# Designing an antibody Fv against a Eucalyptus MADS-box protein

This site on a MADS-box domain-containing protein from Eucalyptus grandis poses a mixed chemical problem. Its strands offer backbone groups that need hydrogen-bond partners, while greasy and charged side chains lie close together on those strands and the neighbouring helices. A binder has to cover the greasy surface without stranding polar groups away from water.

Target: MGRGKIVIRRIDNTTSRQVTFSKRRNGLLKKARELAILCDAEVGVVIFSSTGKLYDFASSSMSKVIERYDKLKEETDQSASPMAELKVLSTLPIF

Starting Fv: VH: QVQLVQSGAEVKKPGASVKVSCKASGYSFSKSLIHWVRQAPGQGLEWMGTIRLKLGSTNYAQKFQGRVSMTRDTSTSTVYMELSSLRYEDTAVYYCARINPVIIDGIVIISLTKMEYWGQGTLVTVSS VL: QSVLTQPASVSGSPGQSITISCTGTSSDILSDSDVSWYQQHPGKAPKLMIYENSKRSSGVSSRFSGSKSGNTASLTISGLQAEDEADYYCFSYLSNNRQVFGGGTKLTVL

Folding the sequences together gives this model.
């Protein structure tokens, strides 16, 4: 029974891709909201669409989610090689 | 009403820096996204970069990487664009332009090309 | 040189319809990306006319319409009037976070 799995591939038809994006985006953001409320989780989701839209959601605020993540990275960097961790920090842009 | 008021015209020498301010009035300053756009005399519009005001995060056009810095001061509702190592070809009118987000069910939605509000422009002249 | 190509100039007589095109220099540039259109009169800041390919900005006349088909976006102005004489720019957000204006089109009303 190794068959029946859905193959995930890039959708080539632009209209179908945009319709699928909207449906999958809505489902993802619904799950993120539910996870935050039901499980008291700190959640942040950021989506950039191919059409030039930004969607974001945060259980508290995106600023707080990002700040909490950045604070943890700073603590990790101080306990690890500065050169390697500096590369990681410099390559994690906030959009 | 949303208004964007920019600092006055400046004359700079090659190699200097310039810092243009853009002061927003009206509601929801911290939720906005600001583009900076320039226009050399007789030329078209050129996108320079973007700052998201709440996070302070930036995205610069590759042409300006290393020379441009965009910052904000939320206490004064002001955004700044600083361009360093000025050249004669940097002579232009510099605009700030604002995009307002739409919030639906706690989701922030930004149409990244929808520059609805524009500052009056700031002429920067680079001259010996 | 922009990756969005516009004609340098377009002209029309009052009452006519004209169309300004915005085409990606490679066939996939605008296939997904939404296009906005800006009008600029001499000495003034640009004004948003159309966003998301075909949506009019608040207060923009219904004489202005936009469309996008494949790699080409179009701005159409019907019932051409003297005040429509201006420069027009398309603008798009590309998939690699690159945001770009077209080269601009000077519209002359004869």
């Amino acid at each position: 029974m190794g068959r029946g799995k859905i193959v995930i591939r890039r959708i080539d038809n632009t209209t179908s891709r945009q319709v699928t994006f909207s449906k999958r985006r809505n489902g993802l953001l619904k799950k993120a909201r539910e996870l935050a409320i039901l499980c008291d989780a700190e959640v942040g989701v950021v989506i950039f669409s191919s059409t030039g839209k930004l969607y974001d959601f945060a259980s508290s605020s995106m600023s707080k989610v990002i700040e909490r993540y950045d604070k943890l990275k700073e603590e990790t960097d101080q306990s690890a090689s500065p050169m390697a961790e500096l590369k990681v920090l410099s390559t994690l842009p906030i959009f | 009403q949303v208004q964007l008021v920019q600092s006055g015209a400046e004359v700079k020498k090659p190699g200097a820096s310039v810092k243009v301010s853009c002061k927003a009035s009206g509601y929801s300053f911290s939720k906005s996204l600001i583009h900076w756009v320039r226009q050399a005399p007789g030329q078209g519009l050129e996108w320079m970069g973007t700052i998201r005001l709440k996070l302070g995060s930036t995205n610069y056009a590759q042409k300006f990487q290393g020379r441009v810095s965009m910052t904000r001061d939320t206490s004064t509702s002001t955004v700044y664009m600083e361009l360093s190592s000025l050249r004669y070809e940097d002579t232009a009118v510099y605009y700030c332009a604002r995009i307002n987000p739409v919030i639906i069910d706690g989701i922030v939605i930004i149409s990244l090309t929808k520059m609805e509000y524009w500052g009056q422009g700031t002429l920067v002249t680079v001259s010996s | 040189q922009s990756v969005l190509t516009q004609p340098a100039s377009v002209s029309g007589s009052p009452g006519q319809s004209i169309t300004i095109s915005c085409t990606g220099t490679s066939s996939d540039i605008l296939s997904d990306s939404d296009v906005s259109w800006y009008q600029q009169h001499p000495g003034k800041a640009p004004k948003l006319m159309i966003y998301e390919n075909s949506k009019r900005s608040s207060g923009v006349s219904s004489r202005f319409s936009g469309s996008k088909s494949g790699n080409t976006a179009s701005l159409t102005i019907s019932g051409l009037q003297a005040e429509d004489e201006a420069d027009y720019y398309c603008f798009s957000y590309l998939s690699n976070n690159r945001q770009v204006f077209g080269g601009g089109t000077k519209l002359t009303v004869l």

Numbering is sequential along each chain, and binder residues are labelled VH or VL. Nothing was measured: the structures were predicted, and every change in binding was judged from a model's assessment of the interface.

## 1. VL Y93→I

With VL Y93→I in CDR-L3, computed binding went down. The tyrosine had rested against target G52, and the mutant could not be placed reliably. Glycine leaves the backbone exposed, and a flat ring probably covered it better than a branched side chain.

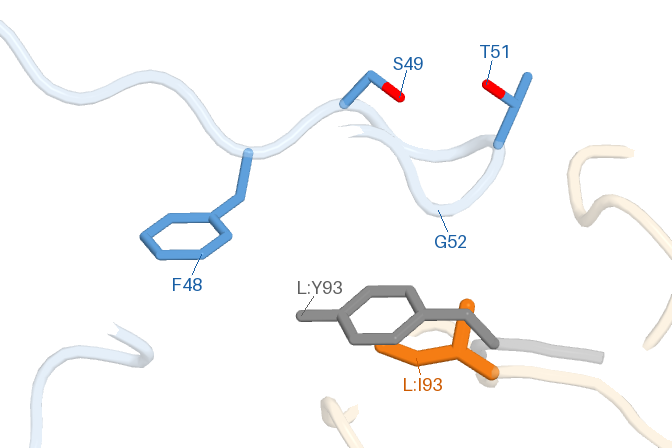
VL Y93→I near target F48, T51 and G52, with the old side chain gray, the new one orange and target residues blue. These views use one predicted model apiece and draw its polar contacts as dashes; the text follows the consensus of the predictions, so the two can differ.

## 2. VH I107→V and VL D34→Y

Pairing VH I107→V in CDR-H3 with VL D34→Y in CDR-L1 raised computed binding. The smaller valine still reached L29 on a target helix. The tyrosine kept the backbone hydrogen bond and packing with target T51 and added packing against K53, although VL D32 lost its hydrogen bond to target Q18.

A ring lying along lysine's hydrocarbon stem may have helped, but neither mutation was tested alone. Both were carried forward.

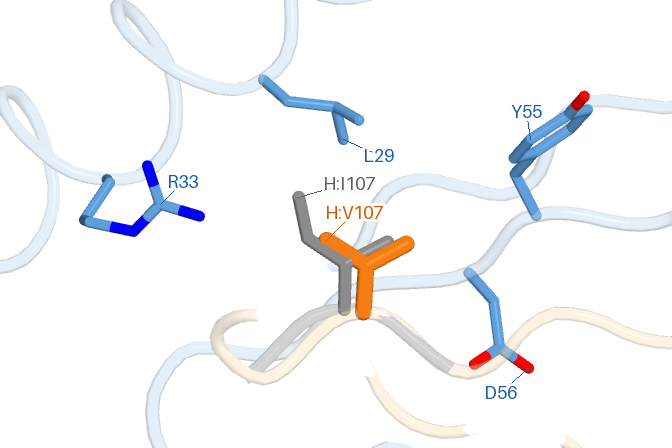
VH I107→V beside target L29, R33, Y55 and D56.

## 3. VH D105→Y, VH V107→R and VL S33→L

Computed binding fell sharply with VH D105→Y, VH V107→R and VL S33→L, and no dependable complex emerged. Previously, VH D105 in CDR-H3 had made a backbone hydrogen bond to target R33, while VL S33 in CDR-L1 only grazed the target. Putting a charged arginine against hydrophobic target L29 was a plausible cause, though the other mutations could have contributed.

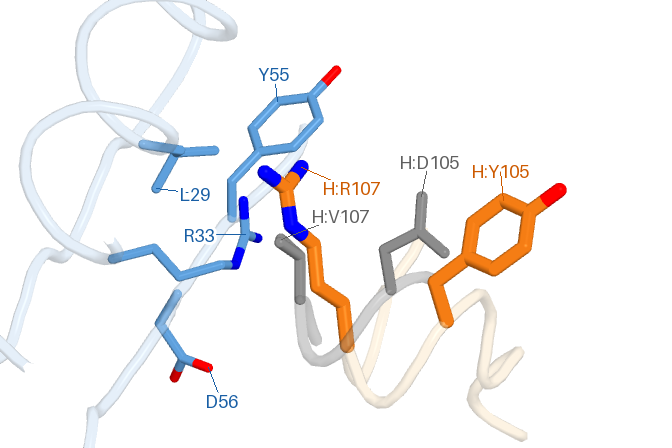
VH V107→R and D105→Y overlaid on the earlier pose, near target L29, R33, Y55 and D56.

## 4. VH L55→N, VL D32→F and VL Y34→H

Together, VH L55→N, VL D32→F and VL Y34→H sent computed binding far down, leaving the pose uncertain. VH L55 in CDR-H2 had nestled against target M62, S63 and I66, a largely greasy helical patch ill suited to asparagine. Phenylalanine could replace neither the salt bridge from VL D32 to target R17 nor its hydrogen bond to target S50. Histidine also offered a smaller ring to target T51 and K53. These possible costs could not be separated.

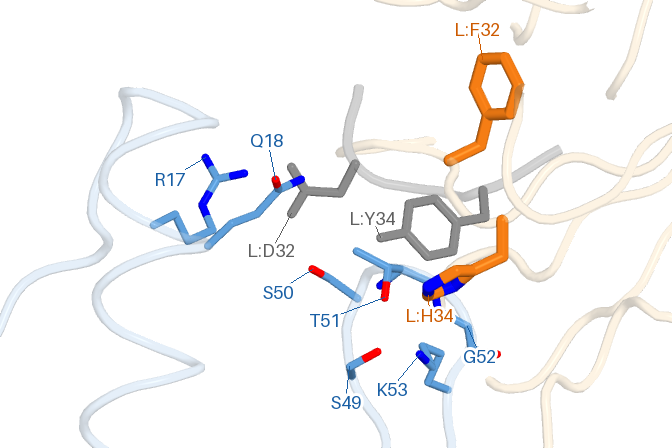
VL D32→F and Y34→H overlaid on the earlier pose, near target R17, S50, T51 and K53.

## 5. VH I110→N

On its own, VH I110→N in CDR-H3 caused a large drop in computed binding. Isoleucine had both packed against target L54 and paired with its backbone. Asparagine can make the same backbone bond, so lost hydrophobic cover in these surroundings was the likelier cause, though there was no trustworthy pose to check.

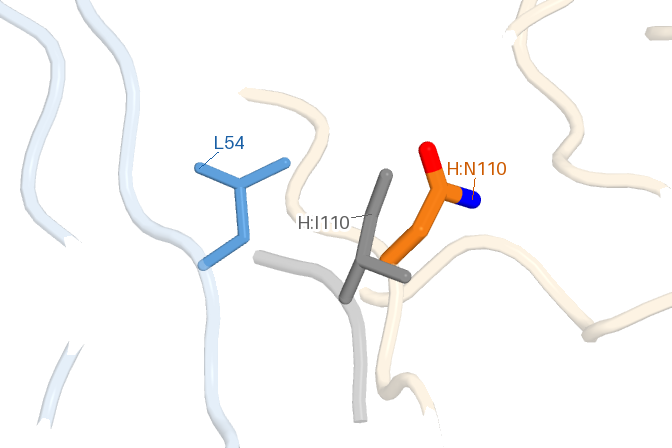
VH I110→N overlaid on the earlier pose beside target L54.

## 6. VH I110→N, L112→F and M115→I

The CDR-H3 combination of VH I110→N, L112→F and M115→I also put computed binding far below the best design so far. VH L112 had packed and paired backbones with target G52, whereas VH M115 had no consistent contact. The mutant found no convincing placement, so the added ring evidently did not make up for the other changes here.

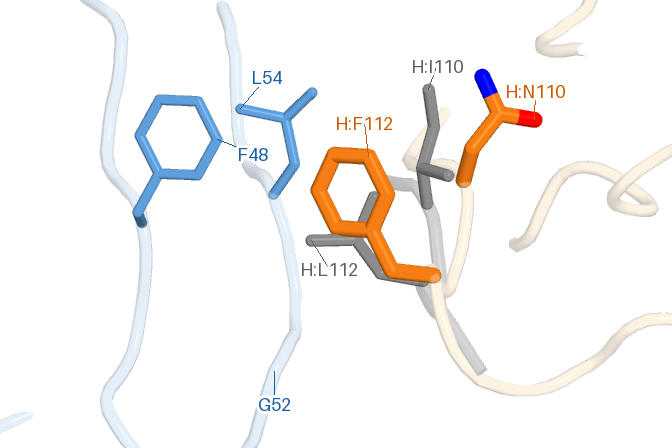
VH L112→F and I110→N overlaid on the earlier pose, near target F48, G52 and L54.

## 7. VH V107→P

Computed binding plunged with VH V107→P, and the complex became uncertain. Valine had touched target L29, right beside the CDR-H3 stretch that paired with the target strand. Proline restricts the backbone and lacks an amide hydrogen, so it may have distorted that stretch.

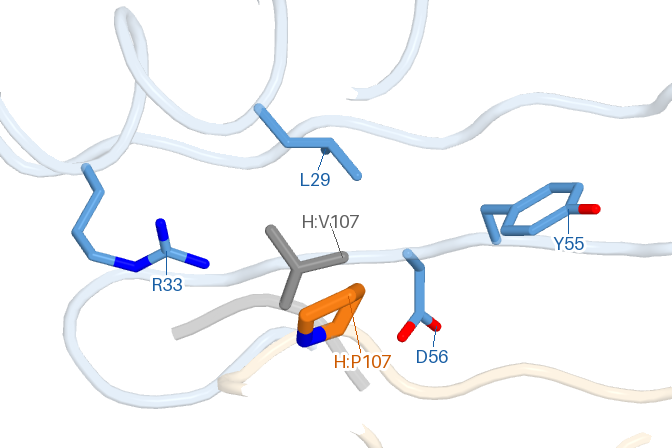
VH V107→P beside target L29, R33, Y55 and D56.

## 8. VH S111→R and VL D32→Y

Combining VH S111→R with VL D32→Y lowered computed binding steeply and gave no reliable pose. The CDR-H3 serine had only brushed target G52 and K53, and arginine would bring bulk and like charge near that lysine. As in mutant 4, an aromatic ring also replaced the acid that paired with target R17, a suggestive pattern but not an isolated test.

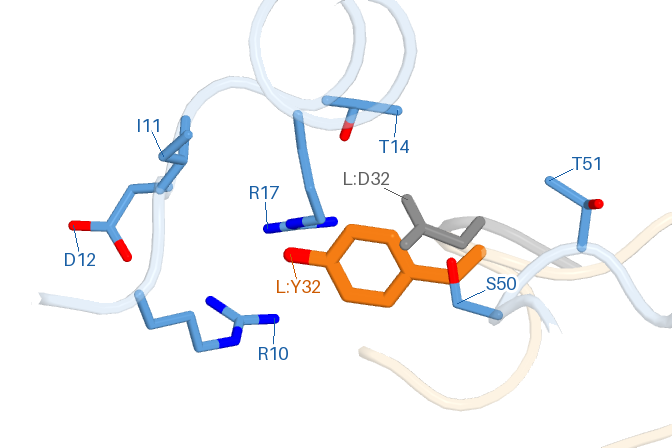
VL D32→Y overlaid on the earlier pose, near target T14, R17, S50 and T51.

## 9. VH G106→L and I109→V

Computed binding went down with VH G106→L and I109→V in CDR-H3. Leucine gained packing against target F57 and valine stayed on target Y55, but VH D105 lost its backbone hydrogen bond to target R33. Losing glycine's flexibility, or trimming the isoleucine, may have cost more than the new contact returned.

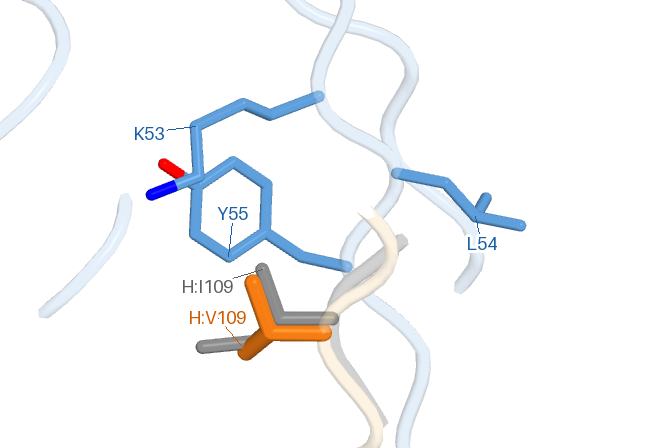
VH I109→V beside target K53, L54 and Y55.

## 10. VH K54→S

VH K54→S in CDR-H2 moved computed binding up and was kept. Both lysine and serine merely skimmed target S63, so the contacts did not explain the gain.

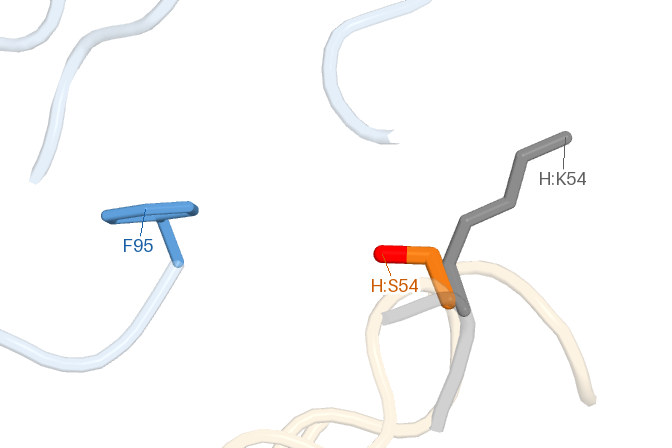
VH K54→S with target F95, the old binder overlaid on the new pose.

## 11. VH R52→I, I110→N and L112→F

With VH R52→I, I110→N and L112→F, computed binding rose, and all three joined the best design so far. Phenylalanine kept the backbone bond to target G52 and extended the packing from target F48 and G52 to K53 and L54. Asparagine held the backbone bond to target L54 but gave up packing there.

In CDR-H2, isoleucine scarcely reached target L54, and arginine's salt bridge to target D56 disappeared. VH S54 hydrogen-bonded to that aspartate instead. VH L55 traded target S63 for V46, and VH S111 took over packing on target K53 from VL Y34 and E52.

Mutant 6 had shared two of these mutations. This one differed by carrying VH I52 and S54 and retaining VH M115, so the pair's effect apparently depended on its surroundings.

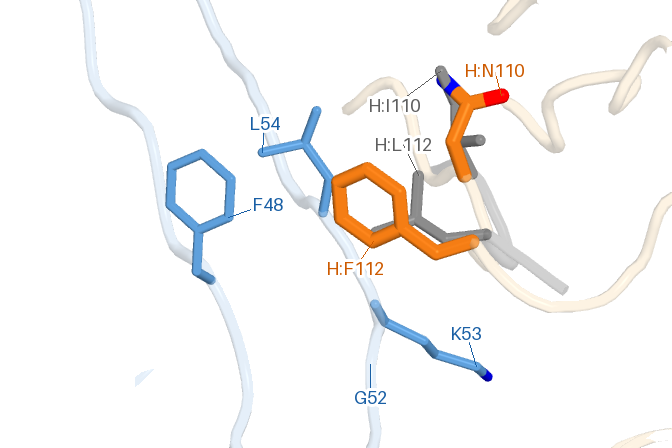
VH L112→F and I110→N beside target F48, G52, K53 and L54.

## 12. VH G56→N

VH G56→N in CDR-H2 left computed binding about level and was not adopted. Neither residue engaged the target steadily, and new packing between VH L55 and target L54 brought no clear benefit.

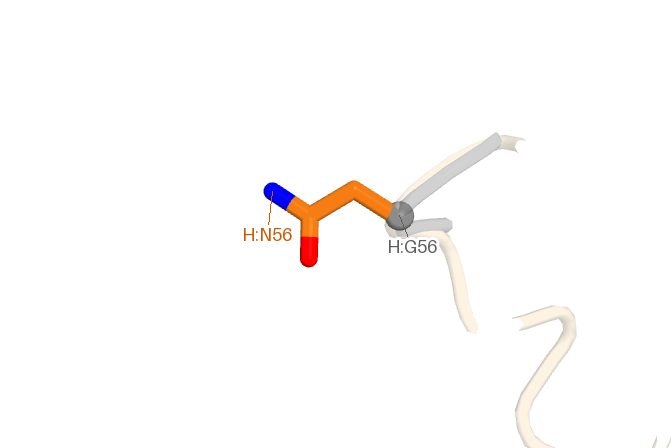
VH G56→N, with no target residue close enough to draw.

## 13. VH L55→M and VL Y34→Q

Computed binding hardly moved with VH L55→M and VL Y34→Q, so neither was kept. Methionine covered target V46, M62 and I66 as leucine had, consistent with a patch that accepts either hydrophobic shape. Glutamine still leaned on target T51 but lacked the backbone bond. The VH S54 bond to target D56 and VH S111 packing on target K53 were also lost.

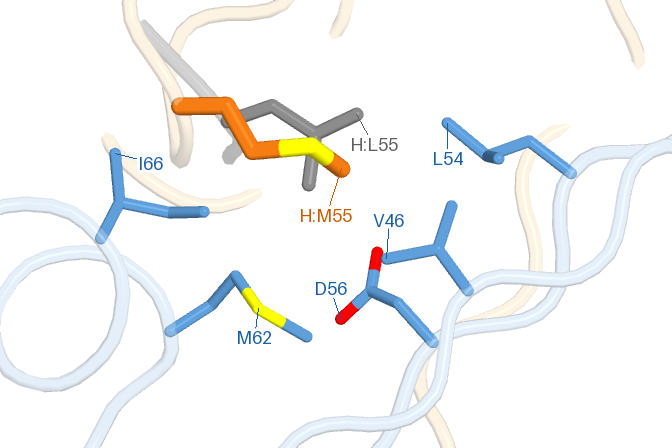
VH L55→M among target V46, L54, D56, M62 and I66.

## 14. VL S33→A

After VL S33→A, computed binding was essentially unchanged, and serine stayed. Either residue only brushed target S50 and T51, suggesting that the hydroxyl contributed little.

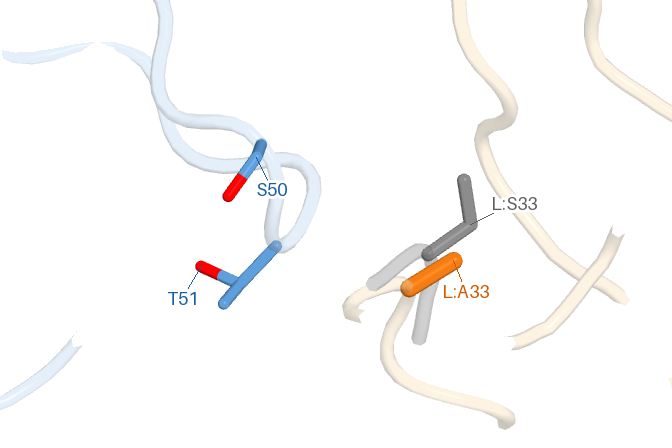
VL S33→A beside target S50 and T51.

## 15. VL Y34→S

VL Y34→S held computed binding roughly steady and was not retained. Serine hydrogen-bonded to the backbone of target T51, replacing tyrosine's backbone pairing and packing, while VH S111 stopped packing on target K53. The ring therefore seemed dispensable in this background.

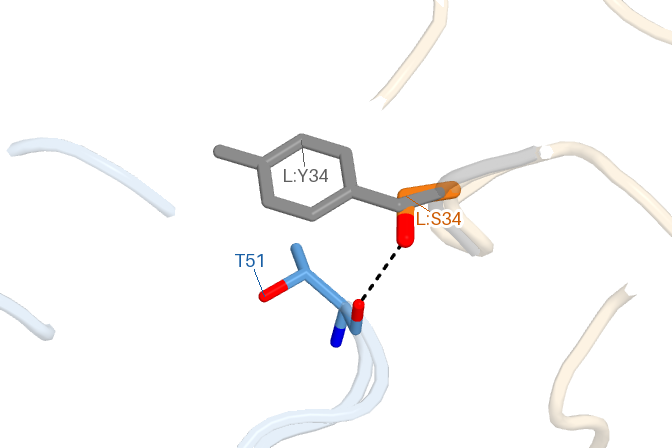
VL Y34→S beside target T51, the old binder overlaid on the new pose.

## What this target wants from a binder

Mutant 11 was the best overall, carrying VH R52→I, K54→S, I107→V, I110→N and L112→F, plus VL D34→Y. Its computed binding was far above the start, with moderate confidence in the predicted interface.

Final Fv: VH: QVQLVQSGAEVKKPGASVKVSCKASGYSFSKSLIHWVRQAPGQGLEWMGTIILSLGSTNYAQKFQGRVSMTRDTSTSTVYMELSSLRYEDTAVYYCARINPVIIDGVVINSFTKMEYWGQGTLVTVSS VL: QSVLTQPASVSGSPGQSITISCTGTSSDILSDSYVSWYQQHPGKAPKLMIYENSKRSSGVSSRFSGSKSGNTASLTISGLQAEDEADYYCFSYLSNNRQVFGGGTKLTVL

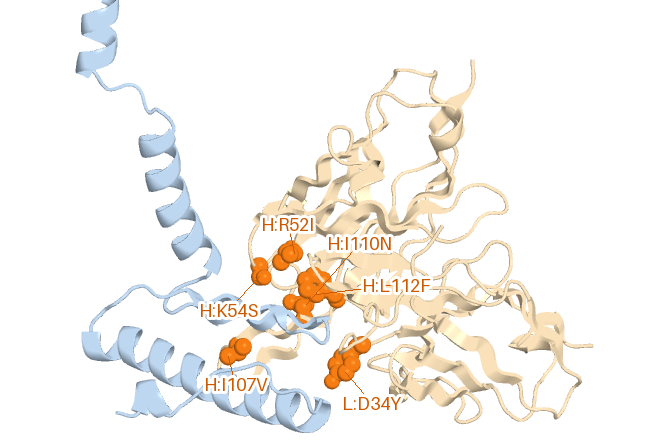
The final complex, with the target pale blue, the binder pale orange and side chains changed from the start as orange spheres.

The predictions favored a CDR-H3 running along the target strand, with the backbones of VH 108, 110 and 112 bonded to target D56, L54 and G52. Hydrophobic side chains flanked that pairing: VH V107 on target L29 and Y55, VH I109 on target Y55, and VH F112 over target F48 and L54. Leucine or methionine at VH 55 suited target V46, M62 and I66.

Around this core, the favored design kept acidic VL D32 and E52 opposite target R17 and K53, a small polar VH S54 by target D56, and aromatic VL Y93 on target G52. VL 34 tolerated smaller polar residues.

The predictions argued against proline at VH 107, isoleucine at VL 93 and asparagine at VH 110 without accompanying changes like those in the final design. Arginine at VH 107 or 111, asparagine at VH 55 and aromatics at VL 32 also looked risky, although they were tested only in combinations.